The binder covers a patch of glutathione peroxidase from Caldimonas brevitalea made of loops, a short helix and neighbouring strands. Hydrophobic side chains lie at the centre of this surface, with lysines and acidic residues around them.

Target sequence: MPDRLSIDPKSPHHIAAVFQHEVAIRFNGKERFDVEEYCISEGWIRVPAGKTLDRKGKPLMIKLKGKVEASYK

The starting binder, a nanobody: QVQLQESGGGLVQPGGSLRLSCAASGDTVSDYTLGWYRQSPGKQRELVATILASGGTDHVYSVKGRFTISRENAKNAWYLQMNSLKPEDTGVYYCHAVRFGRAGSWGQGTQVTVSS

The two are predicted to dock like this:
């Protein structure tokens, strides 16, 4: 699995071939489905901050620090 | 497994408009990253526009200001409004949906032809 991966196809960390498979992300031992980007070596995930919106009406994104695992199913 | 079906393609003159639709079934796409891609003959499939589950949108430079991606979660669908069409926009347009924890899915494609 890549050390860093983004679901955003415009990101420099997007790898289209990986998304041909079902990819599971675990954060601190629990599977998460709301991840937009992760980094294993730096130990973080980027996720929406609930329903809070920024000035442009887009969800605020937050980086959560912790143990990240990524695997194919 | 989400299934995707495009509609709205066709033949238009330069300067014309089309609205593409992608209808999803088998899963709810509100948590998916959604996109439109296109493929011209003899070329690789390329991204046109994307809309994240979080609501962020982005468009490639060649279509910025002319194309707009949007999402309608209540209808389990998303759209590409294409204005000021040019011959270089000709190709097969595919919708795409992906999220972590689900396999990604592609539509079958809809032809867009811009010709005088």
């Amino acid at each position: 699995m890549p050390d860093r991966l983004s679901i955003d196809p415009k990101s420099p960390h997007h790898i289209a071939a990986v998304f041909q498979h079902e990819v599971a992300i675990r954060f601190n031992g629990k599977e998460r489905f709301d991840v937009e980007e992760y980094c294993i070596s730096e130990g973080w995930i980027r996720v929406p901050a609930g329903k809070t919106l920024d000035r442009k009406g887009k969800p605020l994104m937050i980086k959560l620090k912790g143990k990240v695992e990524a695997s194919y199913k | 497994q989400v299934q995707l079906q495009e509609s709205g393609g066709g033949l238009v003159q330069p300067g014309g408009s089309l609205r593409l639709s992608c209808a999803a079934s088998g899963d709810t796409v509100s948590d998916y990253t959604l996109g439109w891609y296109r493929q011209s003959p003899g070329k690789q499939r390329e991204l046109v526009a994307t809309i994240l589950a979080s609501g962020g949108t982005d468009h490639v430079y060649s279509v910025k200001g002319r194309f707009t991606i949007s999402r309608e979660n209540a209808k389990n669908a998303w759209y590409l409004q294409m204005n000021s069409l040019k011959p270089e926009d000709t190709g097969v347009y595919y919708c795409h949906a992906v999220r972590f924890g689900r396999a990604g899915s592609w539509g079958q494609g809809t032809q867009v032809t811009v010709s005088s």

Numbering runs sequentially along each chain, not by an antibody scheme. The binder's CDR3 lies against target I7, F19 and V23, while CDR2 and framework residue L47 meet the target's D8–K10 loop. CDR2 also reaches target E36 and P59.

Every structure here is computed, and the effect of each replacement is inferred from a prediction rather than measured. Each mutant is built on and compared with the template, the best design so far.

## Mutant 1: G101S

Binder G101, in CDR3, makes a backbone hydrogen bond with target V23. In the G101S mutant, the predicted bond with the target is stronger than in the starting design. Serine keeps that backbone link, hydrogen-bonds to target E31 and rests on F33, while binder G104 gains a backbone bond with target F19. A small polar side chain probably adds grip without disturbing the backbone pairing. This mutant becomes the template.

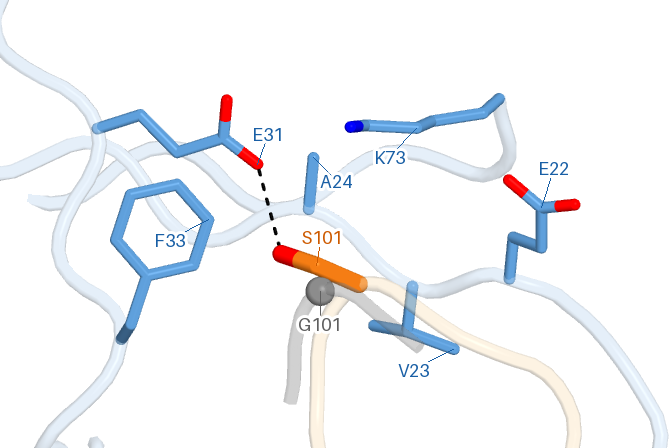
G101S near target V23, E31 and F33, with the old residue gray, the new one orange and the target blue. Only one of the repeated predictions is pictured each time, with dashes for its possible hydrogen bonds; the description keeps to bonds found in a majority of the models.

## Mutant 2: T33I, R99I, F100Y

Binder T33, in CDR1, lies on target I7 and P9. In CDR3, R99 only grazes the target, whereas F100 nestles among its L5, I7, F19, V23, I25, V35 and Y38. Relative to the template, these replacements greatly weaken the predicted association, and no reliable pose emerges. Tyrosine's hydroxyl may suit that oily pocket poorly, but any of the three could be responsible.

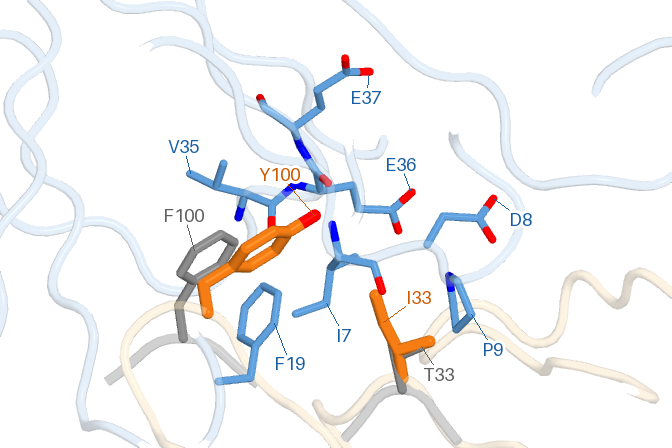
F100Y and T33I, laid onto the template's pose, near target I7, P9, F19 and V35.

## Mutant 3: V98W

Binder V98, in CDR3, touches target I7 and F19. Per the model, V98W probably impairs recognition of the target. Tryptophan does reach further, adding target P9 and H14 and a hydrogen bond to the I7 backbone. However, binder T33 loses target P9, and binder R102 approaches the like-charged target K73. In this template, such shifts may outweigh the extra packing.

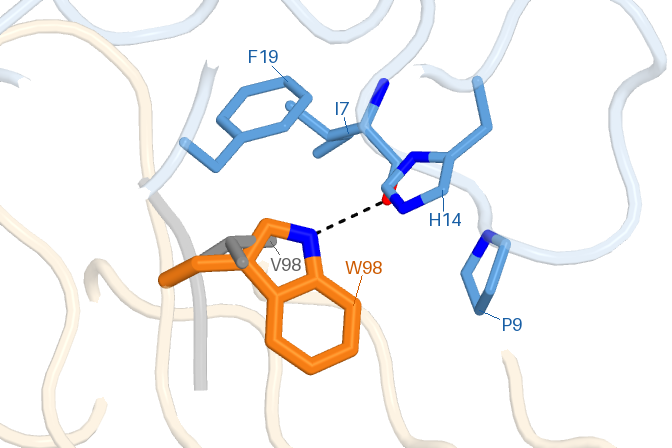
V98W beside target I7, P9, H14 and F19.

## Mutant 4: H96W

Binder H96, at the base of CDR3, just brushes target A16. The binder bearing H96W is predicted to stick far worse than the template. The new ring meets target P9 and H14, and binder T33 again loses P9. The contacts alone do not explain so large a drop, though the bulk may crowd the loop's base.

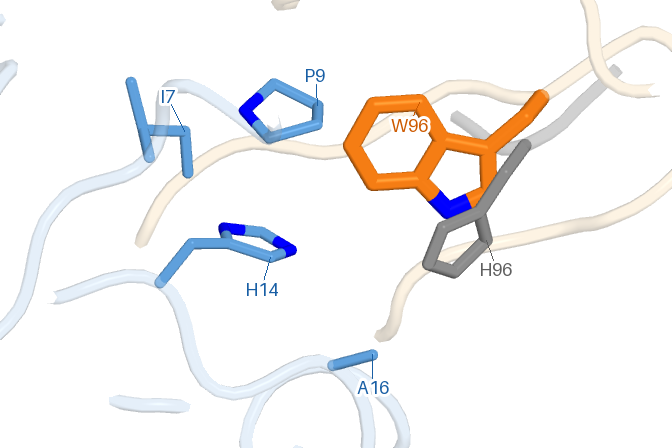
H96W near target P9, H14 and A16.

## Mutant 5: S54T, V98A, G104R

In CDR2, S54 hydrogen-bonds to target E36 and sits against P48 and P59. In CDR3, V98 touches target I7 and F19, and G104 pairs with the F19 backbone. In this mutant the computed bond is far weaker, with no dependable pose. Alanine offers less hydrophobic surface and the other replacements add bulk, but their effects cannot be separated.

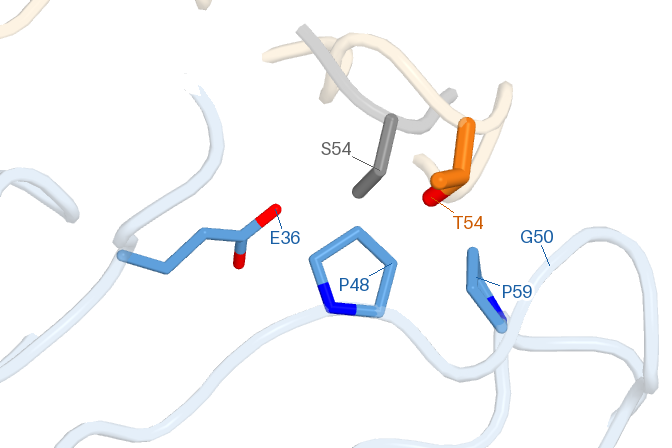
S54T near target E36, P48 and P59.

## Mutant 6: G56E

Binder G56, in CDR2, lightly touches target P59. Relative to the template, G56E weakens the modelled association. Glutamate lies against target K58 without forming a salt bridge, and binder S54 loses target E36 and P48. A side chain here seems to unsettle the neighbouring part of the loop.

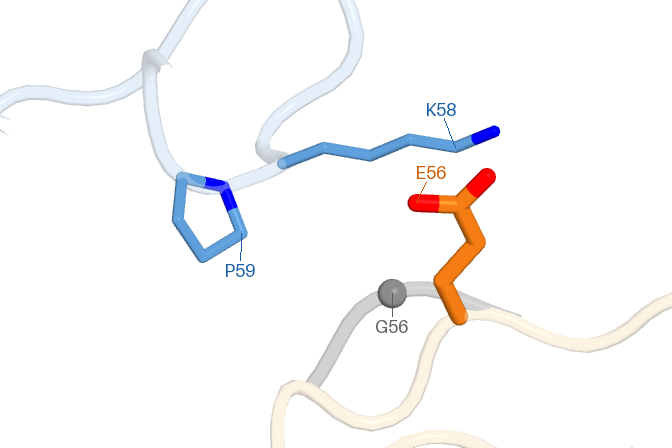
G56E beside target K58 and P59.

## Mutant 7: S54G

This replacement removes the CDR2 side chain that meets target E36, P48 and P59. Per the model, S54G probably impairs recognition severely. Glycine hardly reaches those residues, and even the distant bond between binder G104 and target F19 disappears. Serine likely helps seat CDR2, while glycine leaves a gap and a looser backbone.

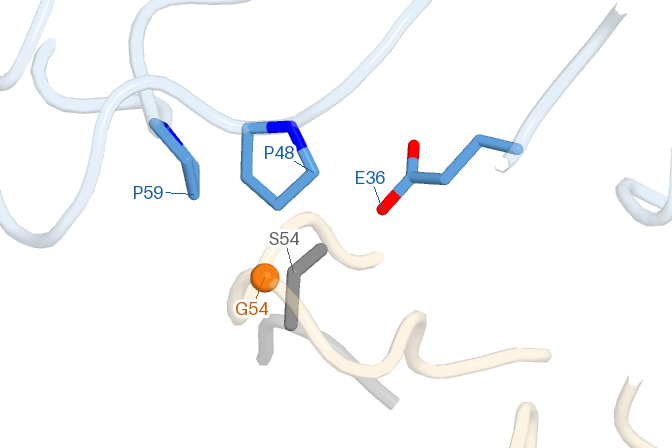
S54G near target E36, P48 and P59.

## Mutant 8: T50V, G55K, F100S

In CDR2, T50 rests on target P9 and G55 skims P59, while F100 occupies the target's hydrophobic pocket. The binder bearing these replacements is expected to stick far worse than the template, and its placement is uncertain. A small polar serine is a plausible poor fit for the pocket, although the CDR2 changes may contribute.

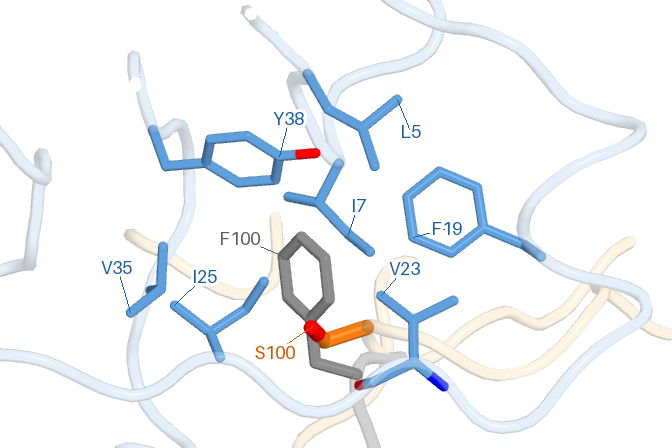
F100S, laid onto the template's pose, among target I7, F19, V23 and I25.

## Mutant 9: G104D

Binder G104 meets target F19 backbone to backbone. In the G104D mutant, the predicted bond with the target is about as strong as in the template. Aspartate preserves the hydrogen bond and leans on F19, but its charge finds no partner. The position appears to have room for a short side chain. The template is unchanged.

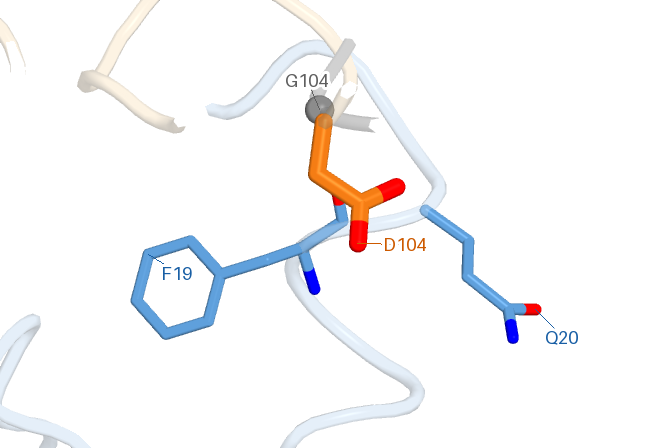
G104D beside target F19 and Q20.

## Mutant 10: L52F, A53S, V98W

In CDR2, L52 touches target D8 and A53 has no steady contact. V98 lies on target I7 and F19. Relative to the template, these replacements greatly strengthen the predicted association, and the mutant becomes the new template.

F52 spans target I7, D8, K58 and P59, S53 only brushes the target, and W98 makes the contacts it made in mutant 3. Binder T57 gains a backbone bond with target G57, although binder S101 loses its bond to target E31. Because V98W alone was unfavourable, its value may depend on the CDR2 changes, or those may supply the gain themselves.

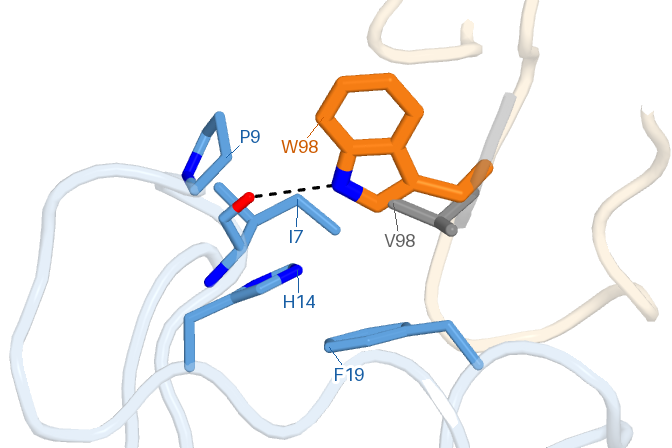
V98W against target I7, P9, H14 and F19.

## Mutant 11: F100L, S101L

F100 sits in the target's hydrophobic pocket, and S101 now rests on target F33. Per the model, this pair probably impairs recognition severely, leaving no trustworthy pose. Leucine may fit the pocket less well or be too bulky at position 101, and the pair does not tell us which.

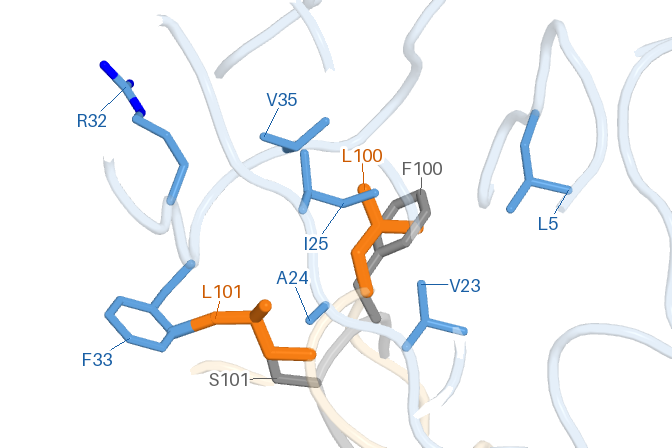
F100L and S101L near target V23, I25, F33 and V35.

## Mutant 12: D58F

Binder D58, in CDR2, forms salt bridges with target K10 and K58, despite lying near the like-charged target D8. The binder bearing D58F is predicted to stick far worse than the template. No convincing pose results, probably because a large uncharged ring cannot pair with the lysines.

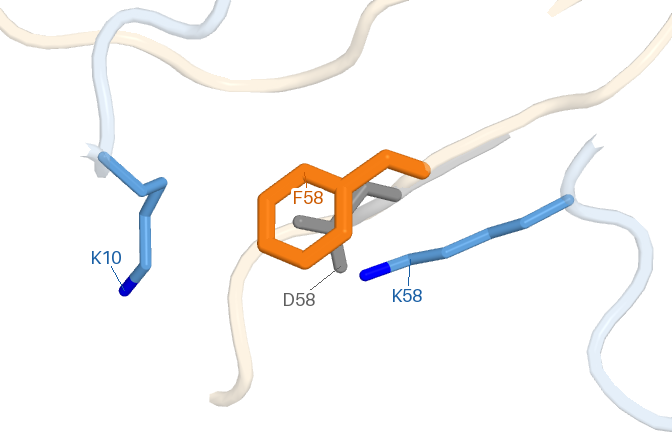
D58F near target K10 and K58.

## Mutant 13: R99P

Binder R99 makes only glancing contact with target I7, F19 and F33. In the R99P mutant, the modelled bond is far weaker and the pose is unresolved. Such slight contacts hardly account for this. Proline restricts the backbone and lacks an amide hydrogen, so it may distort CDR3 between W98 and F100.

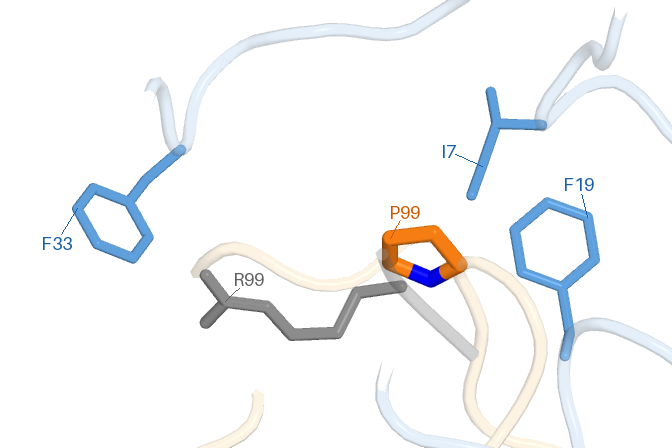
R99P, laid onto the template's pose, near target I7, F19 and F33.

## Mutant 14: D58N

Asparagine keeps nearly the shape of D58, the partner of target K10 and K58, but has no charge. Relative to the template, D58N sharply weakens the predicted association. N58 still touches target K10, but the salt bridges vanish and binder L47 loses K10. Together with D58F, this suggests that the negative charge itself matters.

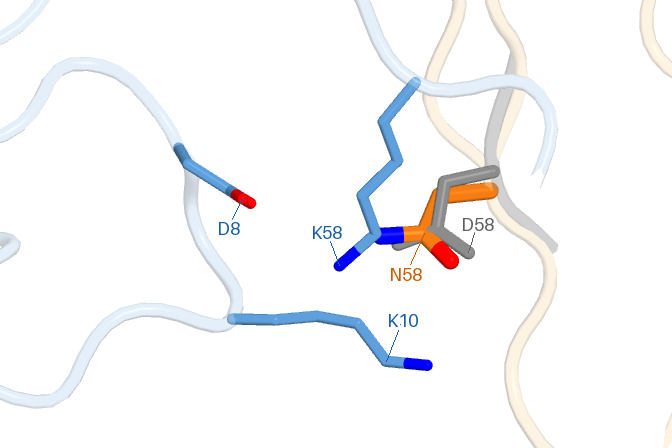
D58N near target D8, K10 and K58.

## Mutant 15: S54T, G56S, D58P

All three sites lie in CDR2: S54 rests on target P48 and P59, G56 grazes target L53 and G57, and D58 pairs with the lysines. Per the model, the combination probably impairs recognition severely, and no firm pose is found. Losing the aspartate's charge could be enough, though the other replacements are not tested separately.

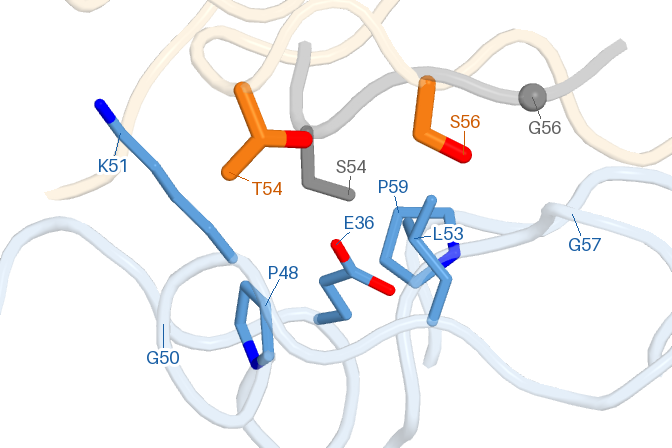
S54T and G56S near target E36, P48, G57 and P59.

## Mutant 16: S53M, T57V, F100L

Binder S53 brushes target E36 and K51, T57 bonds to the backbone of target G57, and F100 fills the pocket. The binder bearing these replacements is expected to stick worse than the template. M53 adds little and V57 loses steady contact. L100 keeps much of the pocket and gains a backbone bond with target V23, but misses I25 and Y38. The loss at either 57 or 100 could explain the decline.

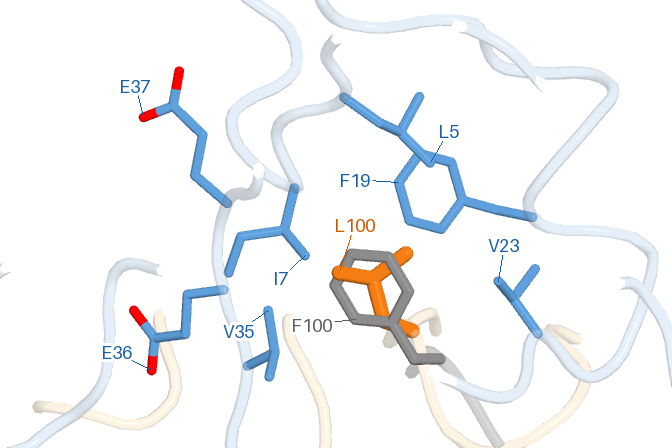
F100L among target L5, I7, F19, V23 and V35.

## Mutant 17: F52L, W98L, S101G

Binder F52 and W98 both press on target I7, and S101 touches target F33. In this mutant, the computed bond is far weaker than in the template. L52 retains only target D8, L98 only I7 and F19, and G101 bonds to the V23 backbone but leaves F33. Binder T57 and D58 also lose target G57 and K58, respectively. The aromatic rings plausibly support this wider network, though the serine is removed at the same time.

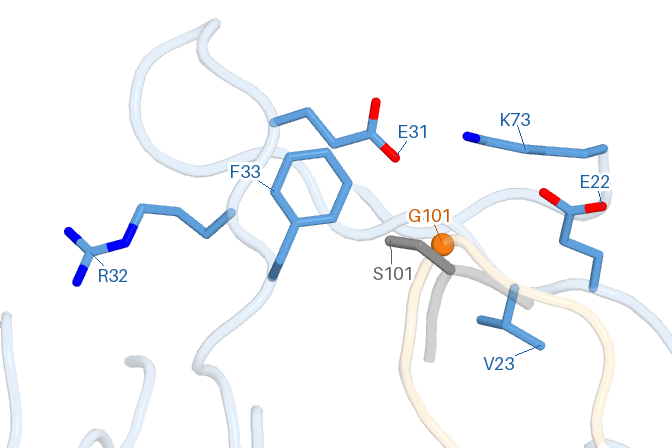
S101G near target V23, E31 and F33.

## Mutant 18: S53I, S54R, F100A

Binder S53 lies near target E36 and K51, S54 against P48 and P59, and F100 in the pocket. Relative to the template, these replacements greatly weaken the predicted association and yield no credible pose. Alanine may leave the pocket empty, and the larger side chains may crowd CDR2.

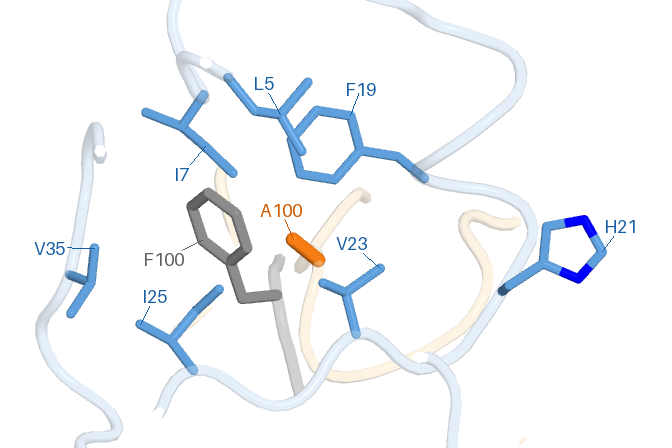
F100A, laid onto the template's pose, among target I7, F19, V23 and I25.

## Mutant 19: F100I, G104S

F100 reaches across the pocket from target L5 to Y38, and G104 pairs with the target F19 backbone. Per the model, these replacements probably enhance recognition, and the mutant becomes the template. S104 keeps its backbone link, adds a hydrogen bond to the F19 backbone and rests against that residue. I100 touches just target I25 and F33, so packing at this position does not explain the gain. Serine's hydroxyl may compensate, but neither replacement is tested alone.

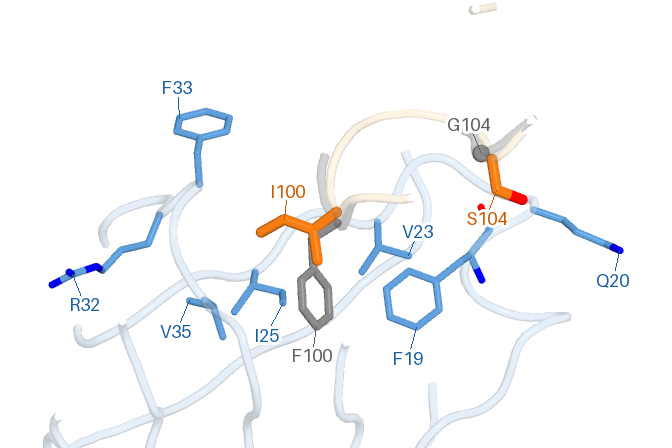
F100I and G104S near target F19, V23, I25 and F33.

## What this target asks of a binder

Mutant 19 is the best design overall, carrying L52F, A53S, V98W, F100I, G101S and G104S. It is predicted to bind far better than the starting design, with a confidently modelled interface.

Final sequence: QVQLQESGGGLVQPGGSLRLSCAASGDTVSDYTLGWYRQSPGKQRELVATIFSSGGTDHVYSVKGRFTISRENAKNAWYLQMNSLKPEDTGVYYCHAWRISRASSWGQGTQVTVSS

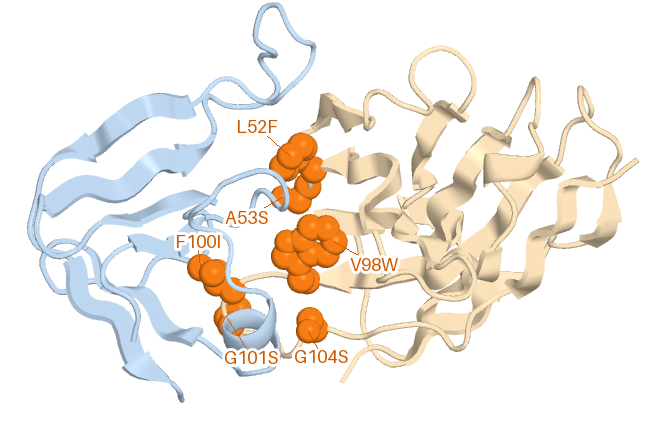
The final complex, with the target pale blue, the binder pale orange and side chains that differ from the start as orange spheres.

The predictions favor aromatic residues at binder positions 52 and 98, taken together, around target I7. They favor a negative charge at 58 for target K10 and K58, while binder L47, T50 and H59 hold target P9 and K10. Position 100 appears to need a sizeable hydrophobic side chain, though not necessarily a ring.

Small residues suit the edges: serine at 54 against target P48 and P59, glycine at 56, and serines at 101 and 104, where the binder pairs with the backbone of target V23 and F19.

The predictions argue against neutralising position 58, stripping the side chain from 54, or placing glutamate at 56, tryptophan at 96 or proline at 99. They also show that added contacts alone are no guarantee, so each replacement is best judged in the template that will carry it.